An arginine on a helix of the quinol monooxygenase YgiN, from Microbacteriaceae, is the landmark of this binding site, with side chains from both helices of a 75-residue minibinder gathered around it. The site continues over neighboring helical turns and onto a strand. All structures and outcomes here are computed, judged at a predicted interface rather than measured.

The target sequence is MTVSTLARYECEPGDRETVLALLEPARAATIQEEGCLYFHLLLPREAPDHIFLIEGWRSAEDLAAHRTAPHFTEIILGTIARRVRNRSVEICEELASPAPAGSGSSSHHQLRSTAL

The starting design, and the first running best, is MTEEEKKAYREKFLKLYLKAEAIFDGILRVLNNMLKDNPDLSKKEREKIKDIIYDVKMAYSKVSGIYVKIMKFLR

Binder Ser61, on the second helix, hydrogen bonds to the backbone of that arginine, target Arg67. What follows from changing Ser61 to Asp?

The variant is predicted to bind far worse, and the model cannot place it reliably. Aspartate probably cannot stand in for a hydroxyl that donates a hydrogen bond to the backbone.

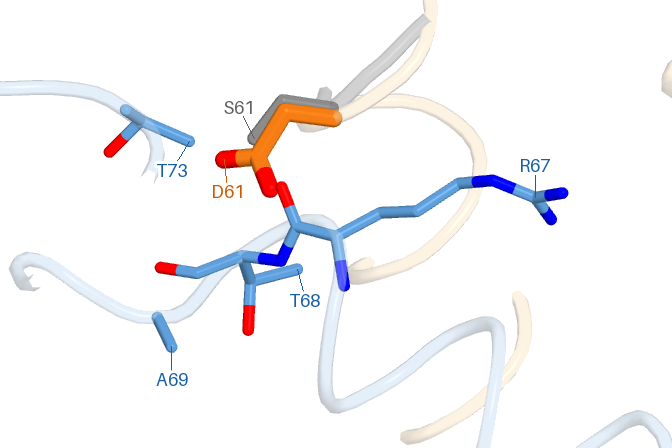
Ser61 to Asp is overlaid on the earlier pose near target Arg67 and Thr68, with the old side chain gray, the new orange and target residues blue. The close-ups each come from a single predicted structure, whose polar contacts are dashed; the description keeps to bonds found in a majority of the models.

On the binder's first helix, Tyr9 has no steady target partner, while Asn32 hydrogen bonds to the backbone of target Arg87. What if Tyr9 changes to Leu and Asn32 to Trp?

The pair is predicted to strengthen binding greatly and becomes the running best. Trp32 lies against target Ala81, Val84, Asn86 and Arg87, and its backbone hydrogen bonds to Asn86, while Leu9 makes no lasting contact. Burial of the broad ring is a plausible reason, though the trial does not separate the changes.

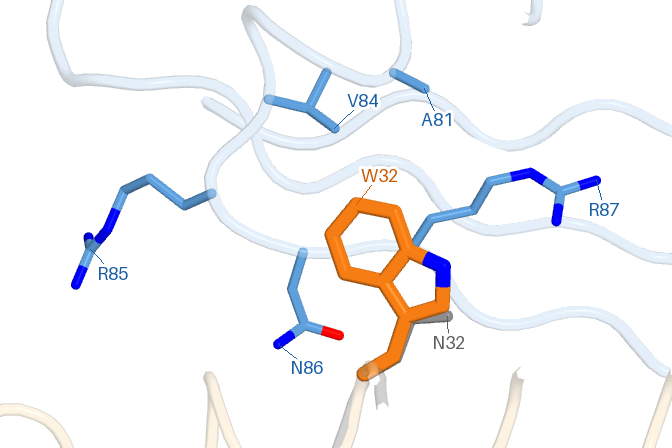
Asn32 to Trp is shown with target Ala81, Val84, Asn86 and Arg87.

Binder Lys50, on the second helix, rests on target Arg82 and hydrogen bonds to the backbones of Arg82 and Val84. How does Lys50 to Ile fare?

It is predicted to be very harmful. Isoleucine touches target Ala81 and Arg82 but lacks those hydrogen bonds, and binder Tyr54 loses contact with target Leu77. Nonpolar contact apparently cannot replace the lysine's amino group.

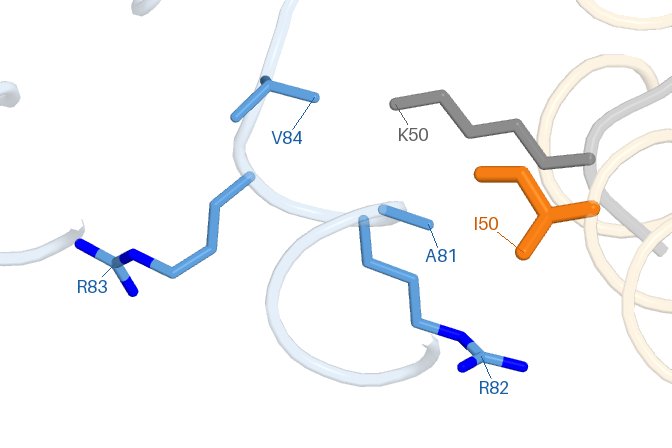
Lys50 to Ile is shown with target Ala81, Arg82 and Val84.

Suppose binder Ser61, the partner of target Arg67's backbone, changes to Phe. What happens?

By the model, the design is far less likely to bind, and it finds no dependable position. The ring removes the hydroxyl and may be too bulky so near the target's backbone.

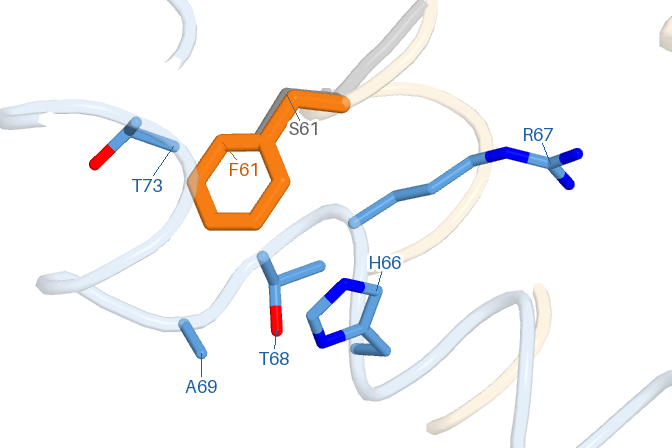
Ser61 to Phe is overlaid on the earlier pose beside target Arg67, Thr68 and Thr73.

One turn along, binder Ser64 sits against target Ala64. What does Ser64 to Gln do?

It is predicted to weaken binding sharply, leaving the arrangement of the complex uncertain. The helices may approach too closely here for a longer side chain.

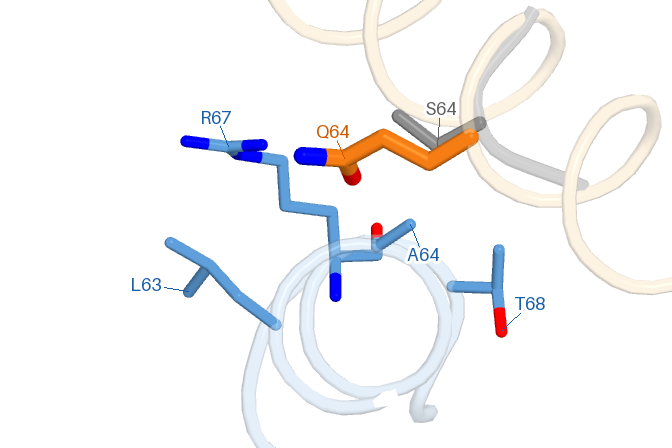
Ser64 to Gln is overlaid on the earlier pose near target Ala64 and Arg67.

In the binder's second helix, Tyr54 covers target Leu77 and Gly78, and Met71 touches target Glu61. What comes of Tyr54 to Met together with Met71 to Tyr?

This design is predicted to bind much worse and has no reliable placement. Losing a flat ring over the glycine, adding one near the glutamate, or both could be responsible.

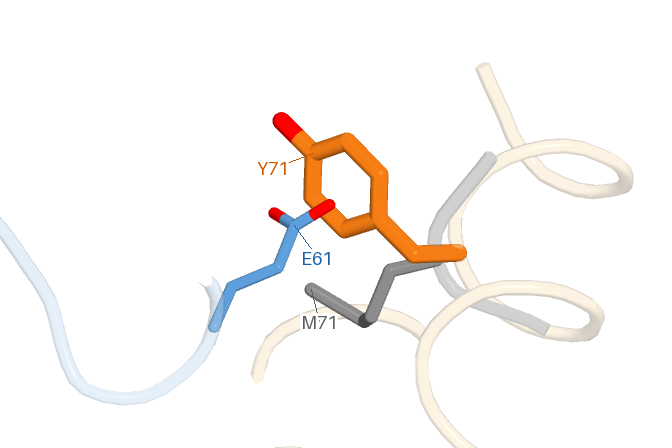
Met71 to Tyr is overlaid on the earlier pose beside target Glu61.

Binder Trp32 lies on the target patch from Ala81 to Arg87, and binder Ser61 bonds to target Arg67's backbone. How do Trp32 to Arg and Ser61 to Tyr fare together?

They are predicted to be very harmful, and no trustworthy complex emerges. The arginine brings positive charge toward target Arg87, while the tyrosine may crowd the backbone as phenylalanine seemed to. Either could suffice.

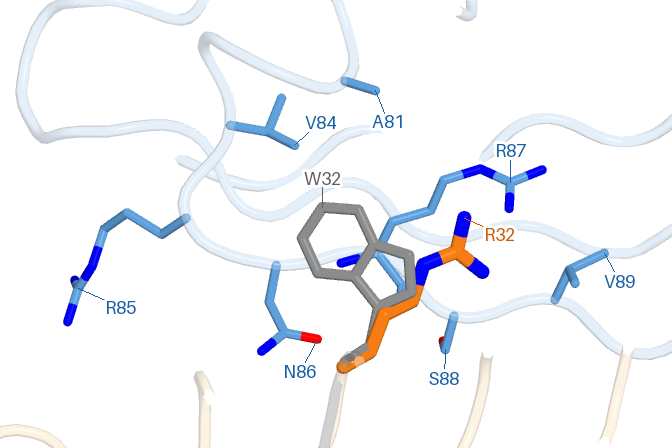
Trp32 to Arg is overlaid on the earlier pose near target Val84, Asn86 and Arg87.

Binder Lys57, midway along the second helix, touches target Leu77 and lies near the like charge of target Arg87. What is the effect of Lys57 to Arg?

The change is predicted to be harmless but no real gain, so it is not kept. Arginine has the same neighbors, and binder Arg29 gains a hydrogen bond to target Val89's backbone. Keeping the positive charge presumably preserves any repulsion.

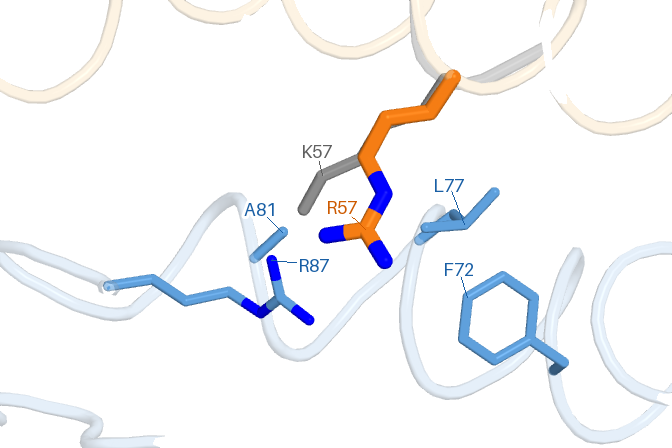
Lys57 to Arg is shown with target Leu77 and Arg87.

Toward opposite ends of the second helix, binder Glu47 forms a salt bridge with target Arg82, and binder Val68 meets target Ala64 and Ala65. What about Glu47 to Gln with Val68 to Trp?

The model makes this variant much less likely to bind and cannot settle its position. Glutamine gives up a charge pair and tryptophan may overfill the space by the alanines, but their shares are unknown.

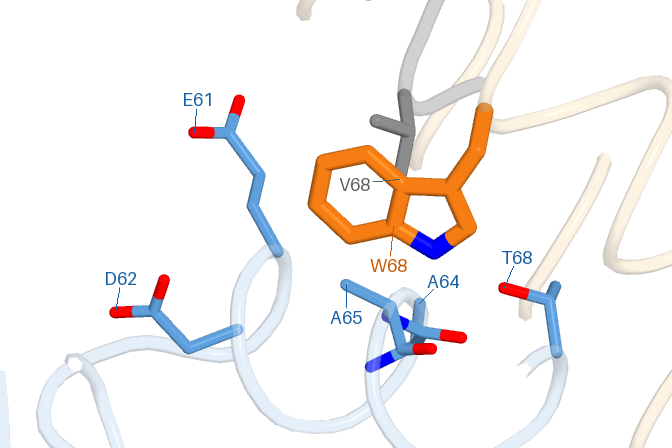
Val68 to Trp is shown with target Ala64 and Ala65.

What if binder Ser64, which rests on target Ala64, changes to Asn?

The design is predicted to bind far worse. The binder adopts a different pose, with Asn64 against target Leu77. Together with the glutamine trial, this suggests that the original arrangement has little room for an amide here.

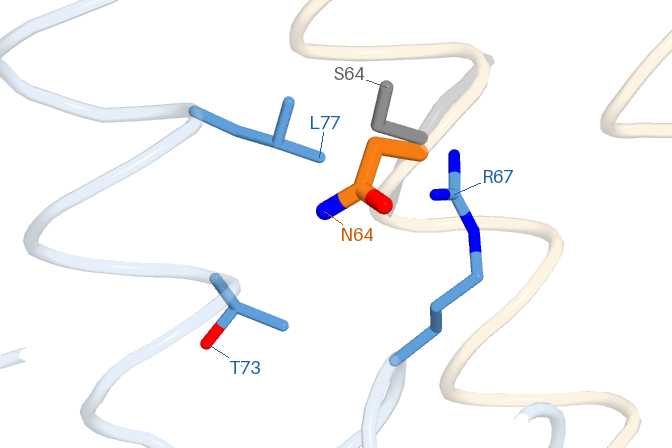
Ser64 to Asn is shown near target Thr73 and Leu77, with the old binder overlaid on the new pose.

Binder Asp51 also pairs with target Arg82, and binder Val68 contacts target Ala64 and Ala65. What results from Asp51 to Asn and Val68 to Ala?

Together they are predicted to weaken binding greatly, with no well-defined complex. Neutralizing the aspartate removes a salt bridge, and alanine may leave a gap where valine fits. The trial cannot tell these costs apart.

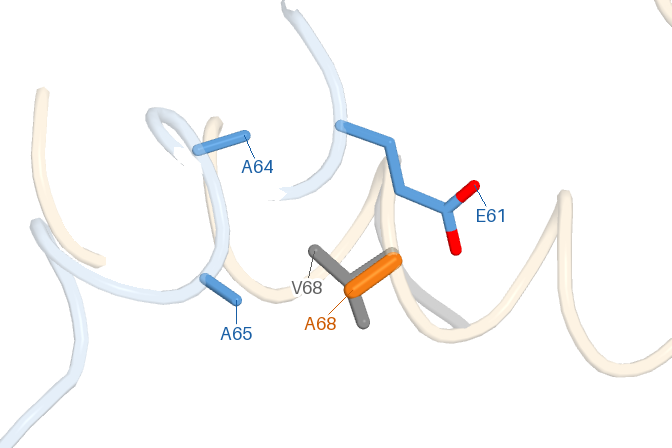
Val68 to Ala is overlaid on the earlier pose near target Ala64 and Ala65.

Binder Glu21, on the first helix, forms a salt bridge with target Arg67 and touches target Ile91. Binder Tyr67 lies against target Glu61 and Ala64. How does the design respond to Glu21 to His and Tyr67 to Gln?

It is far less likely to bind, by the model, and its placement is unresolved. The lost negative charge, the lost aromatic surface, or both may explain this.

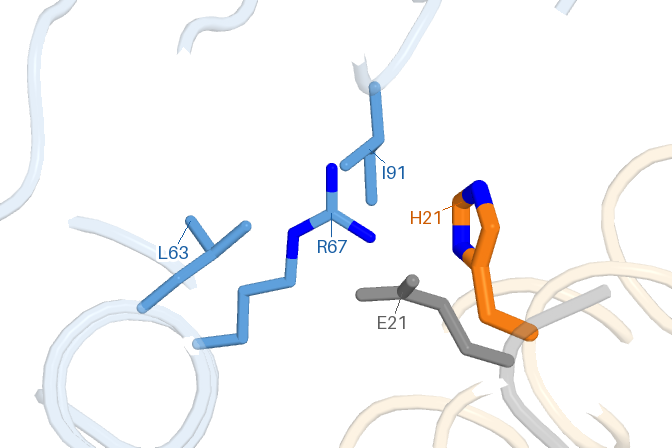
Glu21 to His is shown with target Leu63, Arg67 and Ile91.

Binder Lys50 bonds to the backbones of target Arg82 and Val84, while binder Asp51 pairs with Arg82's charge. What happens with Lys50 to Tyr and Asp51 to His?

The combination is predicted to be very harmful and yields no convincing pose. Two rings probably cannot reproduce this polar network, although neither change is tested alone.

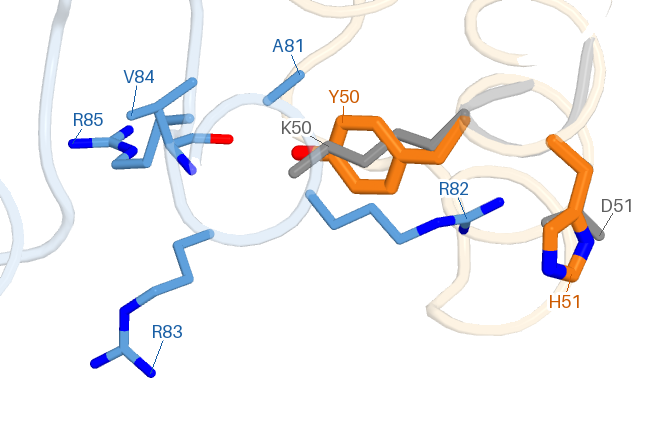
Lys50 to Tyr and Asp51 to His are overlaid on the earlier pose near target Arg82 and Val84.

Binder Lys57 still touches target Leu77, close to target Arg87. What does Lys57 to Asp do?

This design is predicted to bind better and becomes the running best. Asp57 keeps the Leu77 contact and engages target Arg67 through a salt bridge and a hydrogen bond from its own backbone. Binder Met58 now meets target Thr73, while binder Tyr17 and Glu21 let go of Arg67. A negative charge between two target arginines seems to suit the site better than either positive residue, despite that trade.

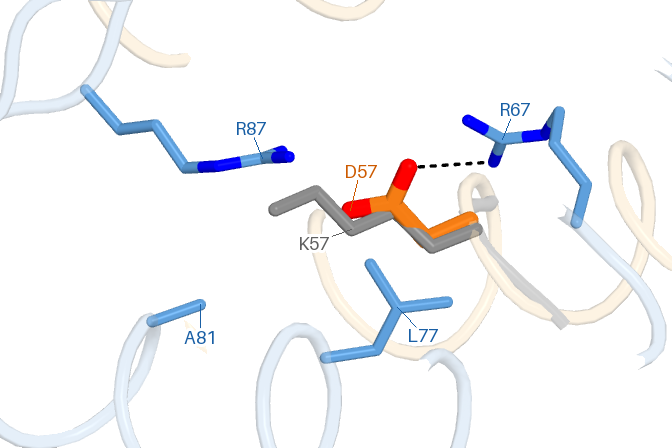
Lys57 to Asp is shown with target Arg67, Leu77 and Arg87.

Binder Trp32 covers target Ala81, Val84, Asn86 and Arg87, and binder Tyr60 leans on target Arg67. What follows from Trp32 to Val with Tyr60 to Phe?

The pair is predicted to weaken binding. Val32 only grazes target Asn86 and Arg87, whereas Phe60 stays against Arg67. Binder Tyr17 and Glu21 regain Arg67, but Asp57 loses its backbone bond to it, and binder Lys50 loses part of its hold on target Arg82 and Val84. The missing tryptophan ring is a plausible cause, though the missing tyrosine hydroxyl may contribute.

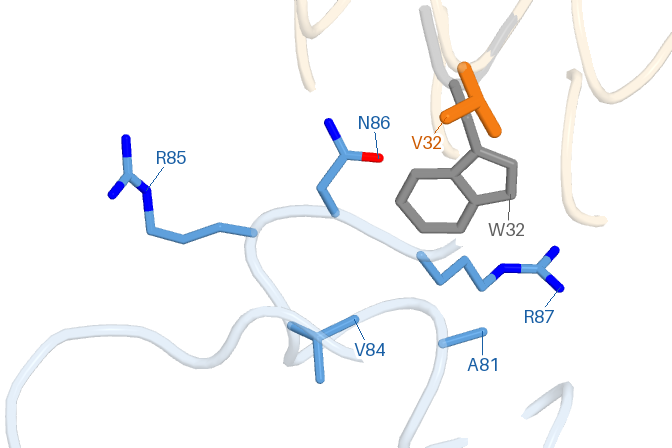
Trp32 to Val is shown with target Ala81, Val84, Asn86 and Arg87.

Binder Leu18, on the first helix, just brushes target Ala60. How does Leu18 to Ile fare?

It is predicted to bind about as well and is not carried forward. Ile18 has no steady target contact, and binder Glu21 slips off target Ile91. The position seems peripheral enough to tolerate a similar side chain.

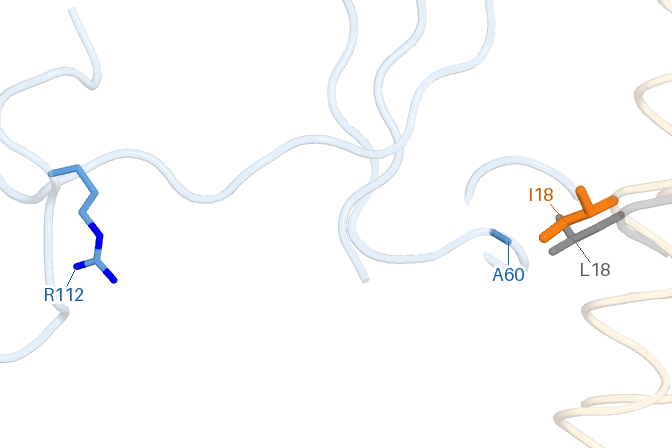
Leu18 to Ile is shown with target Ala60 and Arg112.

Binder Arg29, also on the first helix, forms a salt bridge with Glu90 on the target's strand. What comes of Arg29 to His?

The change is predicted to be roughly neutral, and the running best stands. His29 hydrogen bonds to Glu90, and binder Met58 gains contact with target Leu77. These contacts may offset the lost salt bridge.

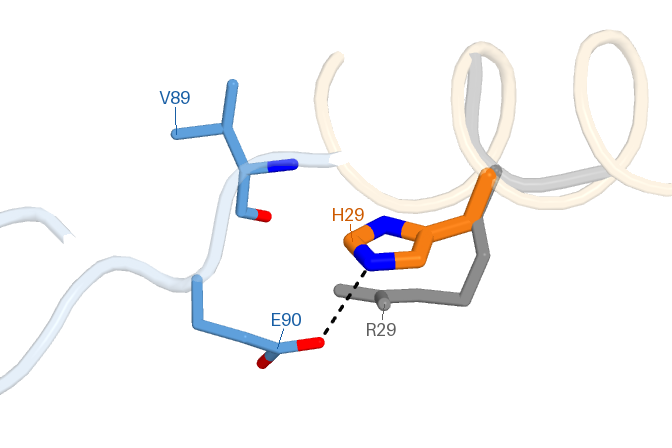
Arg29 to His is shown with target Val89 and Glu90.

The best design overall carries Tyr9 to Leu, Asn32 to Trp and Lys57 to Asp. It is predicted to bind far better than the start, with a confidently modelled interface.

Its sequence is MTEEEKKALREKFLKLYLKAEAIFDGILRVLWNMLKDNPDLSKKEREKIKDIIYDVDMAYSKVSGIYVKIMKFLR

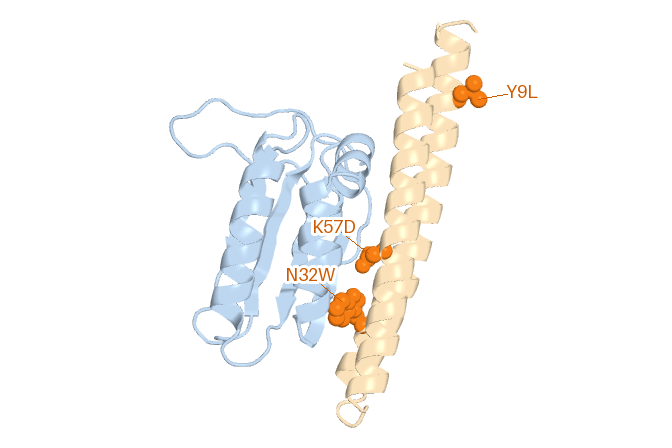
The whole final complex is shown with the target pale blue, the binder pale orange and side chains that differ from the start as orange spheres.

The predictions favor a binder that meets this target's arginines with acidic side chains: Asp57 for target Arg67, and probably Glu47 and Asp51 for target Arg82. They favor hydrogen bond donors that reach the target's backbone, a long Lys50 and a short Ser61, along with a small Ser64 against target Ala64. A broad ring at binder position 32 appears to suit the patch from target Ala81 to Arg87, while binder Tyr54, Tyr60, Tyr67, Val68 and Met71 cover the target's helices, though all of these are tested only in paired changes. Binder positions 18 and 29 allow some latitude. By the model, the things to avoid are larger side chains at binder positions 61 and 64, a nonpolar replacement for Lys50, and a positive charge at position 57.